Nanobody design against a Thalassovita Lrp/AsnC family regulator

The target is an Lrp/AsnC family transcriptional regulator from Thalassovita, possibly a single domain of it.

Target sequence: MTTCVFVQIRCKPGTTYRVAEDITLREIHSELYSTSGDYDLLMKLYIPSDQDVGKFINDHLLDIPGIERSLTTLTFKAF

Starting nanobody, numbered sequentially along the chain: DVQLVESGGGLVQPGGSLRLSCAASESISGILSMAWYRQGPGEQRELVAVIFITGRISYADSVKGRFTISRDNAKNMVYLLMSNLRPEDTAVYYCNRGRGAPWGQGTQVTVSS

All structures and effects on binding here are computed predictions, not measurements.

The first mutant changes the nanobody's Phe52 to Leu and Gly100 to Gln. Phe52, in CDR2, lies against Glu21, Thr24 and Leu25 on a target helix, while Gly100, in CDR3, only grazes target Ser30. The mutant is predicted to bind far worse than the starting design, which remains the running best. No reliable pose emerges. Leucine may cover the helix less well than a flat aromatic ring, though Gln100 could also contribute.

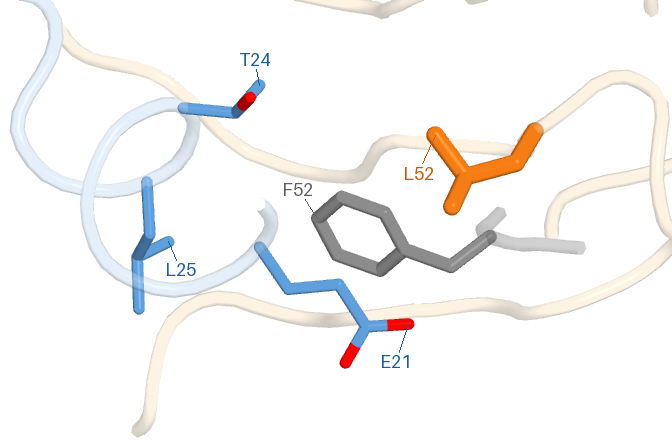
Phe52 to Leu beside target Glu21, Thr24 and Leu25, with the old side chain gray, the new one orange and target residues blue. Dashes in these pictures mark polar contacts in a single prediction; the text goes by what most predictions agree on, which may be fewer bonds.

Next come Leu32 to Val and Phe52 to Asn. The binder's Leu32, in CDR1, rests on target Ala20, on the helix that Phe52 also touches. The pair is predicted to be very damaging, and the nanobody cannot be placed with confidence. Both side chains shrink and one turns polar, which probably removes hydrophobic packing.

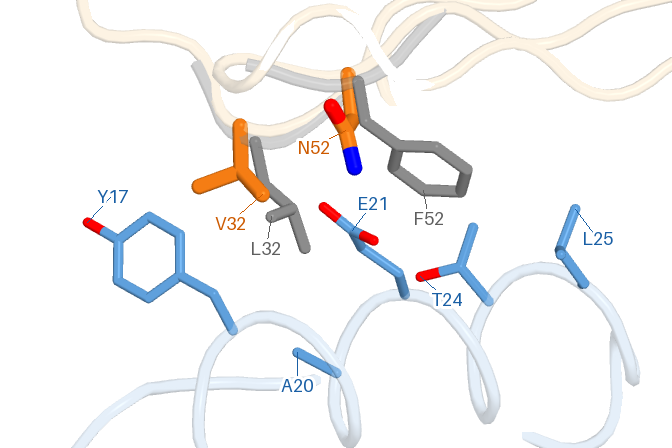
Phe52 to Asn and Leu32 to Val, overlaid on the earlier pose, with target Tyr17, Ala20, Glu21, Thr24 and Leu25.

Phe52 to Leu is then paired with Arg56 to Thr. The binder's Arg56, in CDR2, forms salt bridges with target Glu21 and Asp22 and lies against Glu21 and the like-charged Arg18. This mutant is expected to be a much weaker binder, with no trustworthy pose. Threonine is short and neutral, so the salt bridges are presumably lost along with the ring's packing.

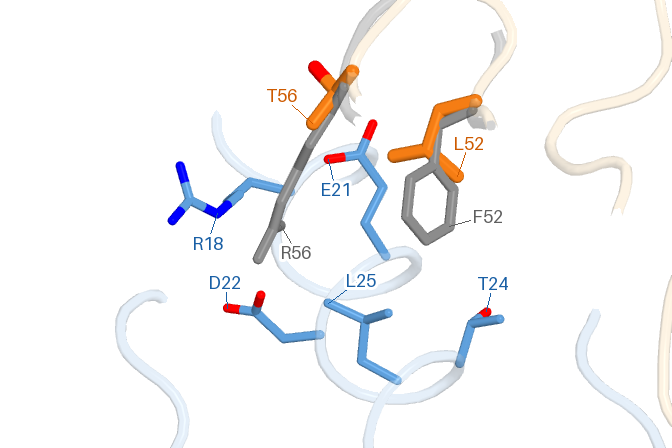
Arg56 to Thr and Phe52 to Leu, overlaid on the earlier pose, with target Arg18, Glu21, Asp22, Thr24 and Leu25.

Another mutant takes Ser33 to Met and Phe52 to Gln. The binder's Ser33, in CDR1, just brushes target Thr24, which the phenylalanine also contacts. The result is a far poorer predicted binder whose position is uncertain. Methionine might crowd this spot, and glutamine's amide seems a poor match for target Leu25.

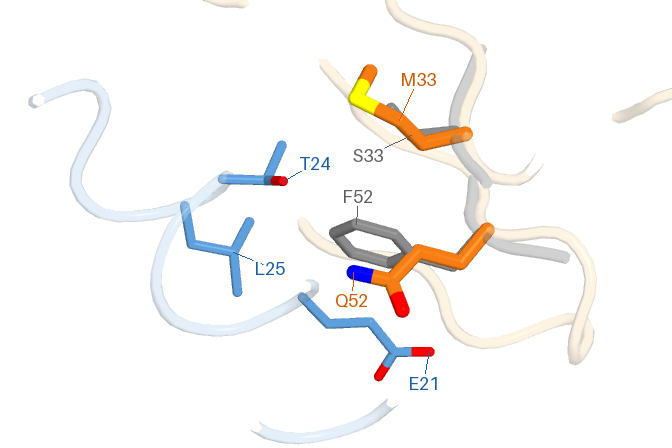
Phe52 to Gln and Ser33 to Met, overlaid on the earlier pose, with target Glu21, Thr24 and Leu25.

Phe52 to Lys and Ser58 to Asn alter neighbouring CDR2 residues that both touch target Leu25. Together they are predicted to be severely damaging, and no dependable complex forms. Lysine could in principle pair with target Glu21, but charged and polar groups probably make poor cover for Leu25.

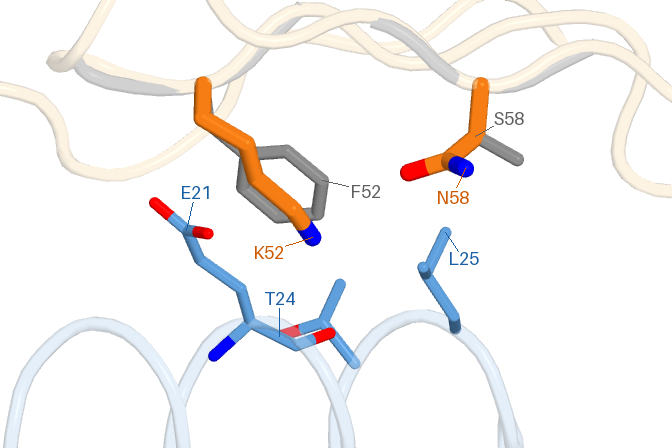
Phe52 to Lys and Ser58 to Asn, overlaid on the earlier pose, with target Glu21, Thr24 and Leu25.

The binder next receives Phe52 to His, at the helix contact, and Gly100 to Tyr, near target Ser30. It is predicted to bind much worse and has no settled pose. Histidine's ring may be too small and polar here, or the bulky tyrosine may disturb CDR3.

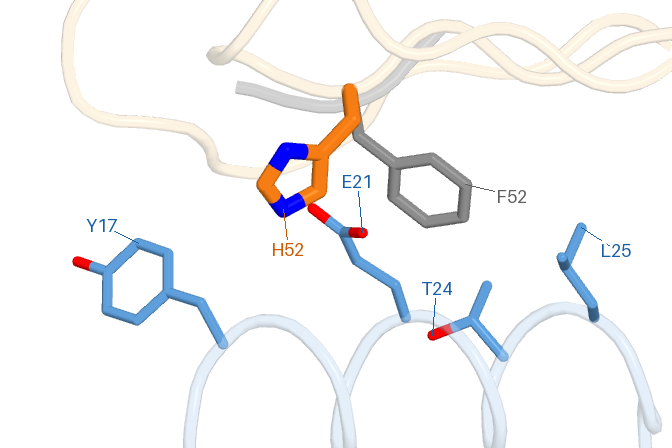
Phe52 to His, overlaid on the earlier pose, with target Tyr17, Glu21, Thr24 and Leu25.

Ser33 to Ala is combined with Thr54 to Ser. The binder's Ser33 has only its faint contact with target Thr24, whereas Thr54, in CDR2, leans on target Tyr17 and hydrogen bonds to Glu21. This mutant is predicted to bind better and becomes the running best, carrying both mutations forward. Ala33 still skims Thr24. Ser54 keeps the hydrogen bond but leaves Tyr17, and Arg56 retains its salt bridges while no longer packing against Glu21. These contacts do not explain the gain, and neither mutation can be credited alone.

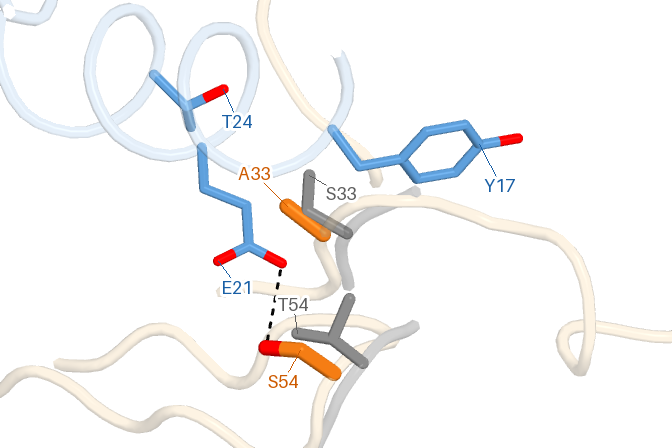
Thr54 to Ser and Ser33 to Ala with target Tyr17, Glu21 and Thr24.

On this background, Phe52 to Gly is tried with Ile53 to Leu. Both are in CDR2, with Phe52 on target Glu21, Thr24 and Leu25 and Ile53 on Tyr17. A far weaker binder is expected, and no convincing pose is found. Deleting the ring likely leaves a gap over the helix, although the milder change at 53 may play a part.

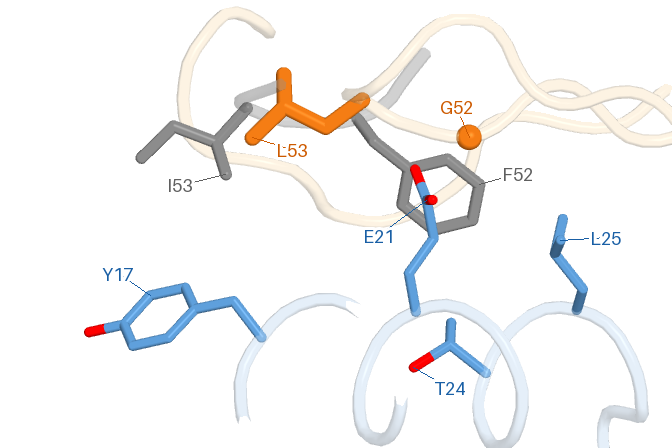
Phe52 to Gly and Ile53 to Leu with target Tyr17, Glu21, Thr24 and Leu25.

Leu32 to Pro and Arg56 to Glu replace the binder's contact with target Ala20 and its salt-bridge partner for Glu21 and Asp22. The combination is predicted to be highly damaging, leaving the binding mode unresolved. Glutamate would face the acidic pair with a like charge, probably outweighing any attraction to target Arg18, and proline may distort CDR1.

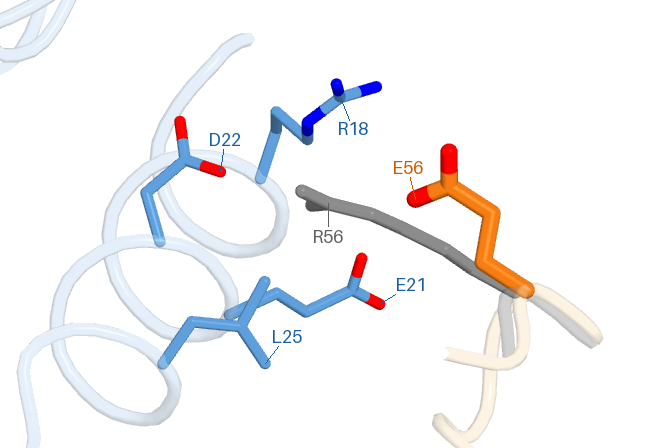
Arg56 to Glu, overlaid on the earlier pose, with target Arg18, Glu21, Asp22 and Leu25.

Gly30 to Asn accompanies Phe52 to Leu in the next mutant. The binder's Gly30, in CDR1, has no lasting contact with the target, while Phe52 sits on the helix. The mutant is a much poorer predicted binder. Asn30 makes no steady contact either, and Leu52 reaches Glu21 and Leu25 but misses Thr24. Ser54 gains a hydrogen bond to Glu21 involving the backbone, and Ile53 slips off Tyr17. Thinner coverage of the helix is the likely cause, though losing glycine could also reshape CDR1.

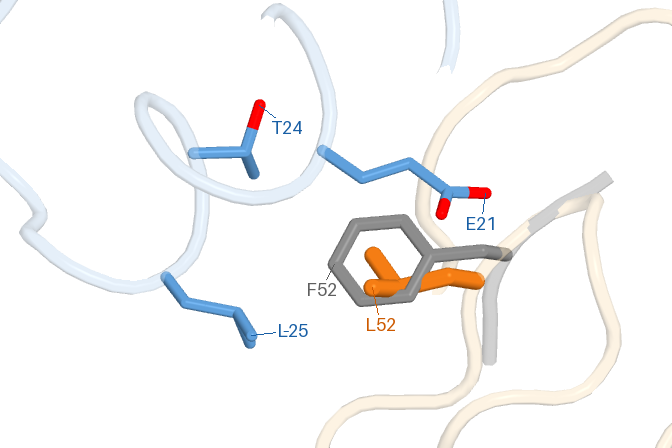
Phe52 to Leu with target Glu21, Thr24 and Leu25.

Phe52 to Asn and Arg56 to Asp change the ring on the target helix and the arginine that pairs with its Glu21 and Asp22. The prediction is for far worse binding, without a credible pose. Lost packing and repulsion between acidic side chains could each account for it.

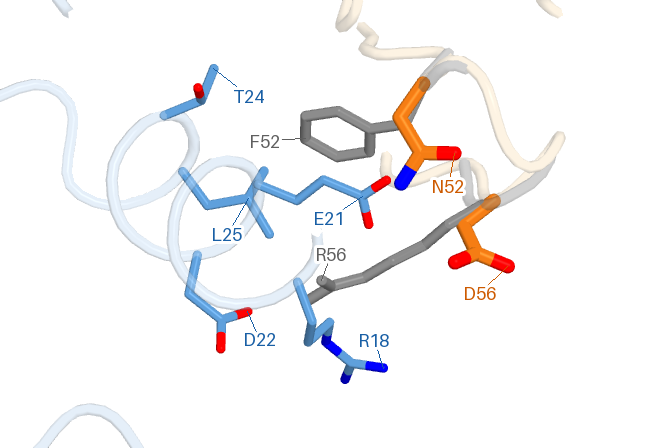
Arg56 to Asp and Phe52 to Asn, overlaid on the earlier pose, with target Arg18, Glu21, Asp22, Thr24 and Leu25.

Phe52 to Gln, over target Glu21, Thr24 and Leu25, is next joined by Ile53 to Leu, at the Tyr17 contact. This is expected to be a much weaker binder, and its placement is again unclear. Glutamine has now fared badly with different partners, which points toward position 52 without isolating it.

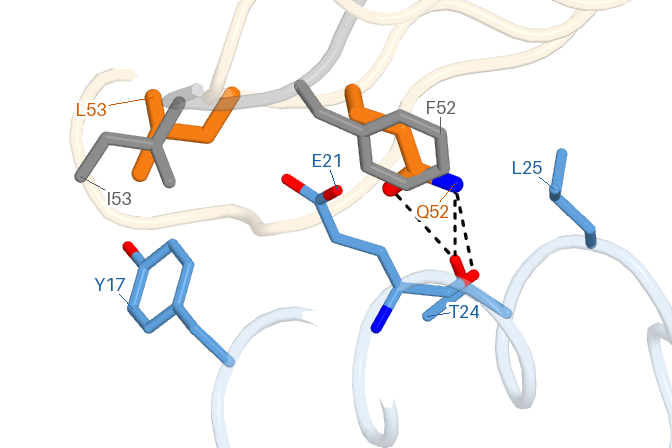
Phe52 to Gln and Ile53 to Leu with target Tyr17, Glu21, Thr24 and Leu25.

The following mutant has Phe52 to Tyr and Gly100 to Arg. In the running best, Phe52 covers the helix and Gly100 shares a backbone-to-backbone hydrogen bond with target Ser30. The mutant is predicted to bind far worse. Tyr52 keeps only Glu21, while Arg100 lies against target Glu27 with a salt bridge and a hydrogen bond. The binder's Ala33 and Val50 meet Leu25, and Ser54 adds a hydrogen bond to Glu21 involving the backbone, but framework Leu47 leaves Glu27 and Ile53 leaves Tyr17. The nanobody appears to shift, and the new salt bridge does not seem to compensate.

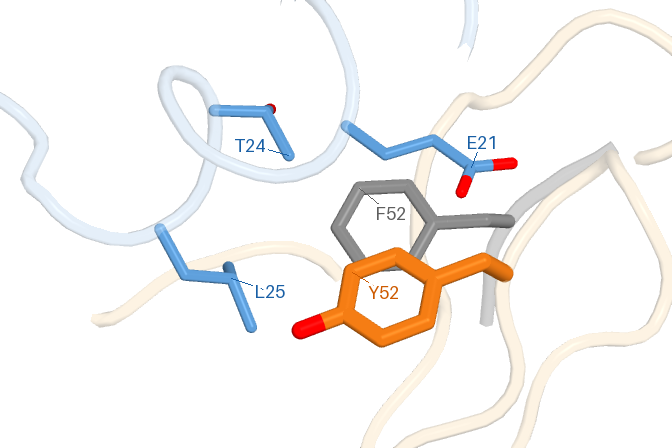
Phe52 to Tyr with target Glu21, Thr24 and Leu25.

Arg99 to Lys and Gly100 to Thr both fall in CDR3, where Arg99 rests against target His29 and Ser30 and Gly100 bonds to the Ser30 backbone. The pair is predicted to be tolerated, with about the same binding, and is not carried forward. Lys99 hydrogen bonds to the backbone of target Glu27 and His29, Thr100 touches target Tyr33, and the binder's Gly98 gains a backbone hydrogen bond with His29. The loop apparently trades its contacts for others of similar worth.

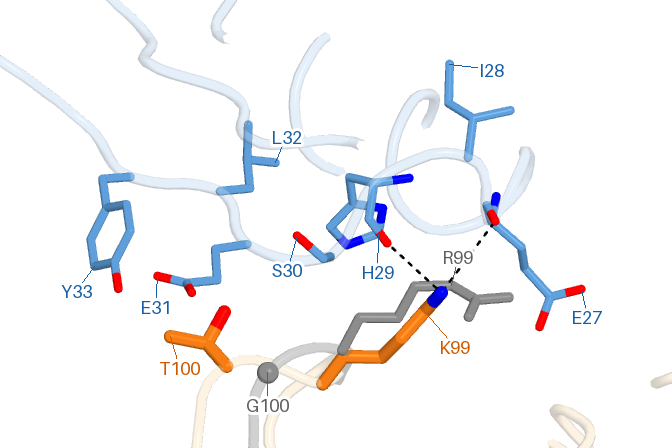
Arg99 to Lys and Gly100 to Thr with the target stretch from Glu27 to Tyr33.

Leu32 to Val and Ile53 to Phe alter the binder residues touching target Ala20 and Tyr17, respectively. The outcome is a far poorer predicted binder. Neither new side chain holds a steady contact. Valine is probably too short to reach Ala20, and the larger ring at 53 may not fit beside Tyr17.

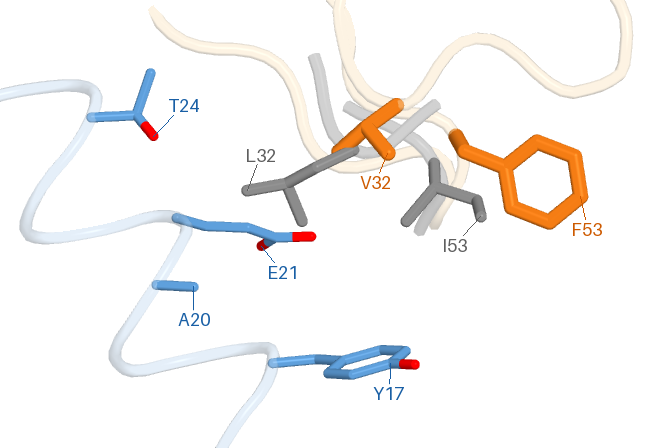
Leu32 to Val and Ile53 to Phe with target Tyr17, Ala20, Glu21 and Thr24.

Leu32 to Trp is then tested alone, at the binder's contact with target Ala20. It is predicted to be advantageous, and this mutant takes over as the running best. Trp32 spreads across Tyr17, Ala20 and Glu21 and hydrogen bonds to Thr24. Val50 now touches Leu25 and Arg56 packs against Glu21 again, while Ile53 gives up Tyr17. The gain belongs to this one mutation, probably because the indole covers more of the helix and supplies a hydrogen bond donor.

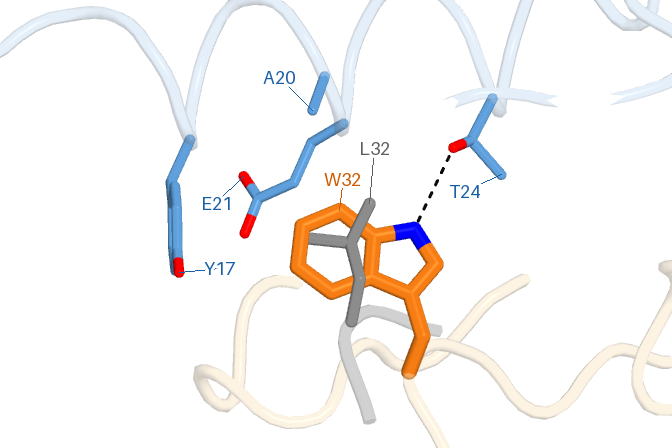
Leu32 to Trp with target Tyr17, Ala20, Glu21 and Thr24.

Trp32 to Asn and Phe52 to Arg replace the binder's aromatic rings along the target helix, which together span Tyr17 to Leu25. Binding is predicted to be far worse, with no reliable pose. Any attraction between arginine and target Glu21 seems unable to make up for so much hydrophobic surface.

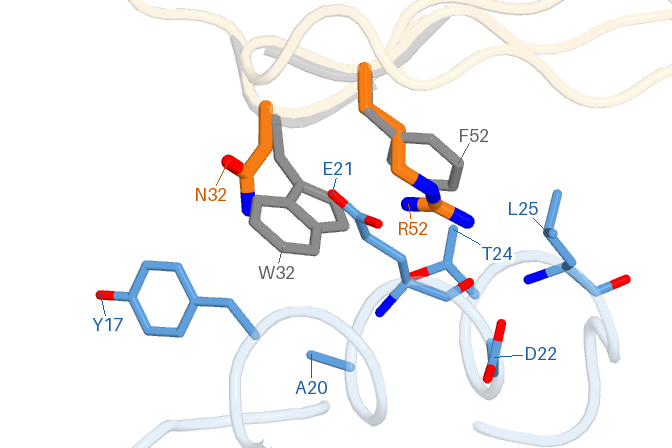
Trp32 to Asn and Phe52 to Arg, overlaid on the earlier pose, with target Tyr17, Ala20, Glu21, Asp22, Thr24 and Leu25.

Val50 to Thr comes with Gly100 to Asn. The binder's Val50, in CDR2, touches target Leu25, and Gly100 has no steady contact in the running best. This mutant is expected to be a stronger binder and becomes the new running best, with both mutations kept. Thr50, similar in shape to valine, stays on Leu25. Asn100 hydrogen bonds to the backbone of target His29, and Arg99 gains a salt bridge with Glu27. Firmer anchoring of CDR3 is a plausible reason, but neither mutation is tested alone.

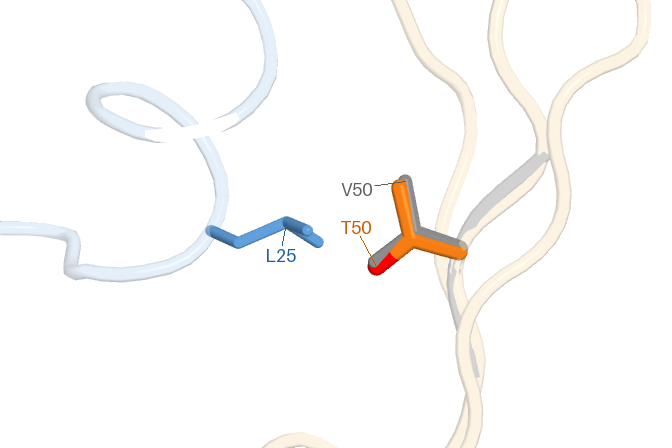
Val50 to Thr with target Leu25.

Arg99 to Phe changes the binder residue that now lies against target Glu27 and pairs with its charge. The mutant is predicted to bind worse and is set aside. Phe99 settles on target His29 and Ser30, and Asn100 loses its hydrogen bond to His29. The ring's packing appears to be worth less than the polar contacts it costs.

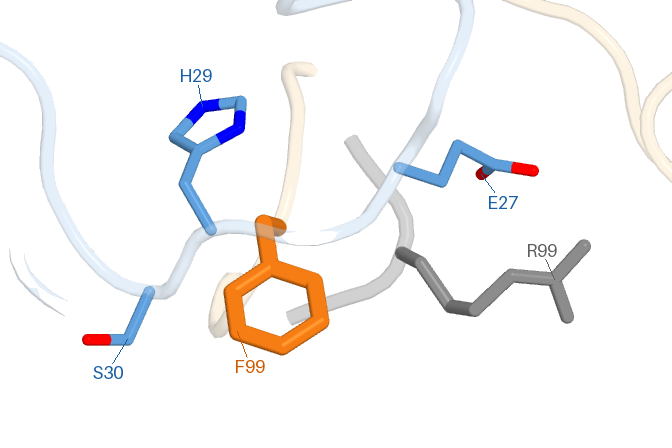
Arg99 to Phe with target Glu27, His29 and Ser30.

The best design overall carries Leu32 to Trp, Ser33 to Ala, Val50 to Thr, Thr54 to Ser and Gly100 to Asn. It is predicted to bind far better than the starting nanobody, with a confidently modelled interface.

Final sequence: DVQLVESGGGLVQPGGSLRLSCAASESISGIWAMAWYRQGPGEQRELVATIFISGRISYADSVKGRFTISRDNAKNMVYLLMSNLRPEDTAVYYCNRGRNAPWGQGTQVTVSS

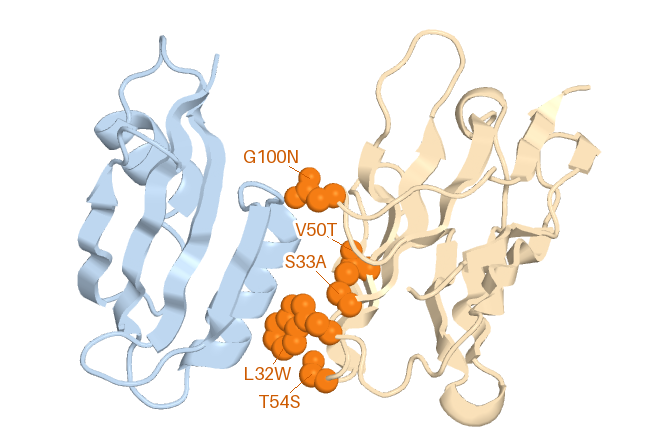
The final complex, with the target pale blue, the binder pale orange and side chains that differ from the start as orange spheres.

Against this target, the predictions favor a binder that covers the helix from Tyr17 to Leu25 with large aromatic side chains, namely Trp32 and Phe52. Every mutant lacking Phe52 is a far poorer predicted binder, even with tyrosine there, although each also carries a second mutation. The helix's Glu21 and Asp22 are matched by the positive charge of binder Arg56, with the hydroxyl of Ser54 also bonding to Glu21. Compact residues serve nearby, with Ala33 in CDR1 and with Thr50 and Ser58 against target Leu25.

On the adjoining target loop, the predictions favor polar partners. Glu27 takes a salt bridge from binder Arg99, a hydrogen bond from framework Tyr37 and packing from Leu47, while the His29 backbone bonds to Asn100. On this evidence, the changes to avoid are replacing Phe52, shrinking position 32, putting a neutral or acidic residue at 56, and trading the positive charge at 99 for a hydrophobic ring.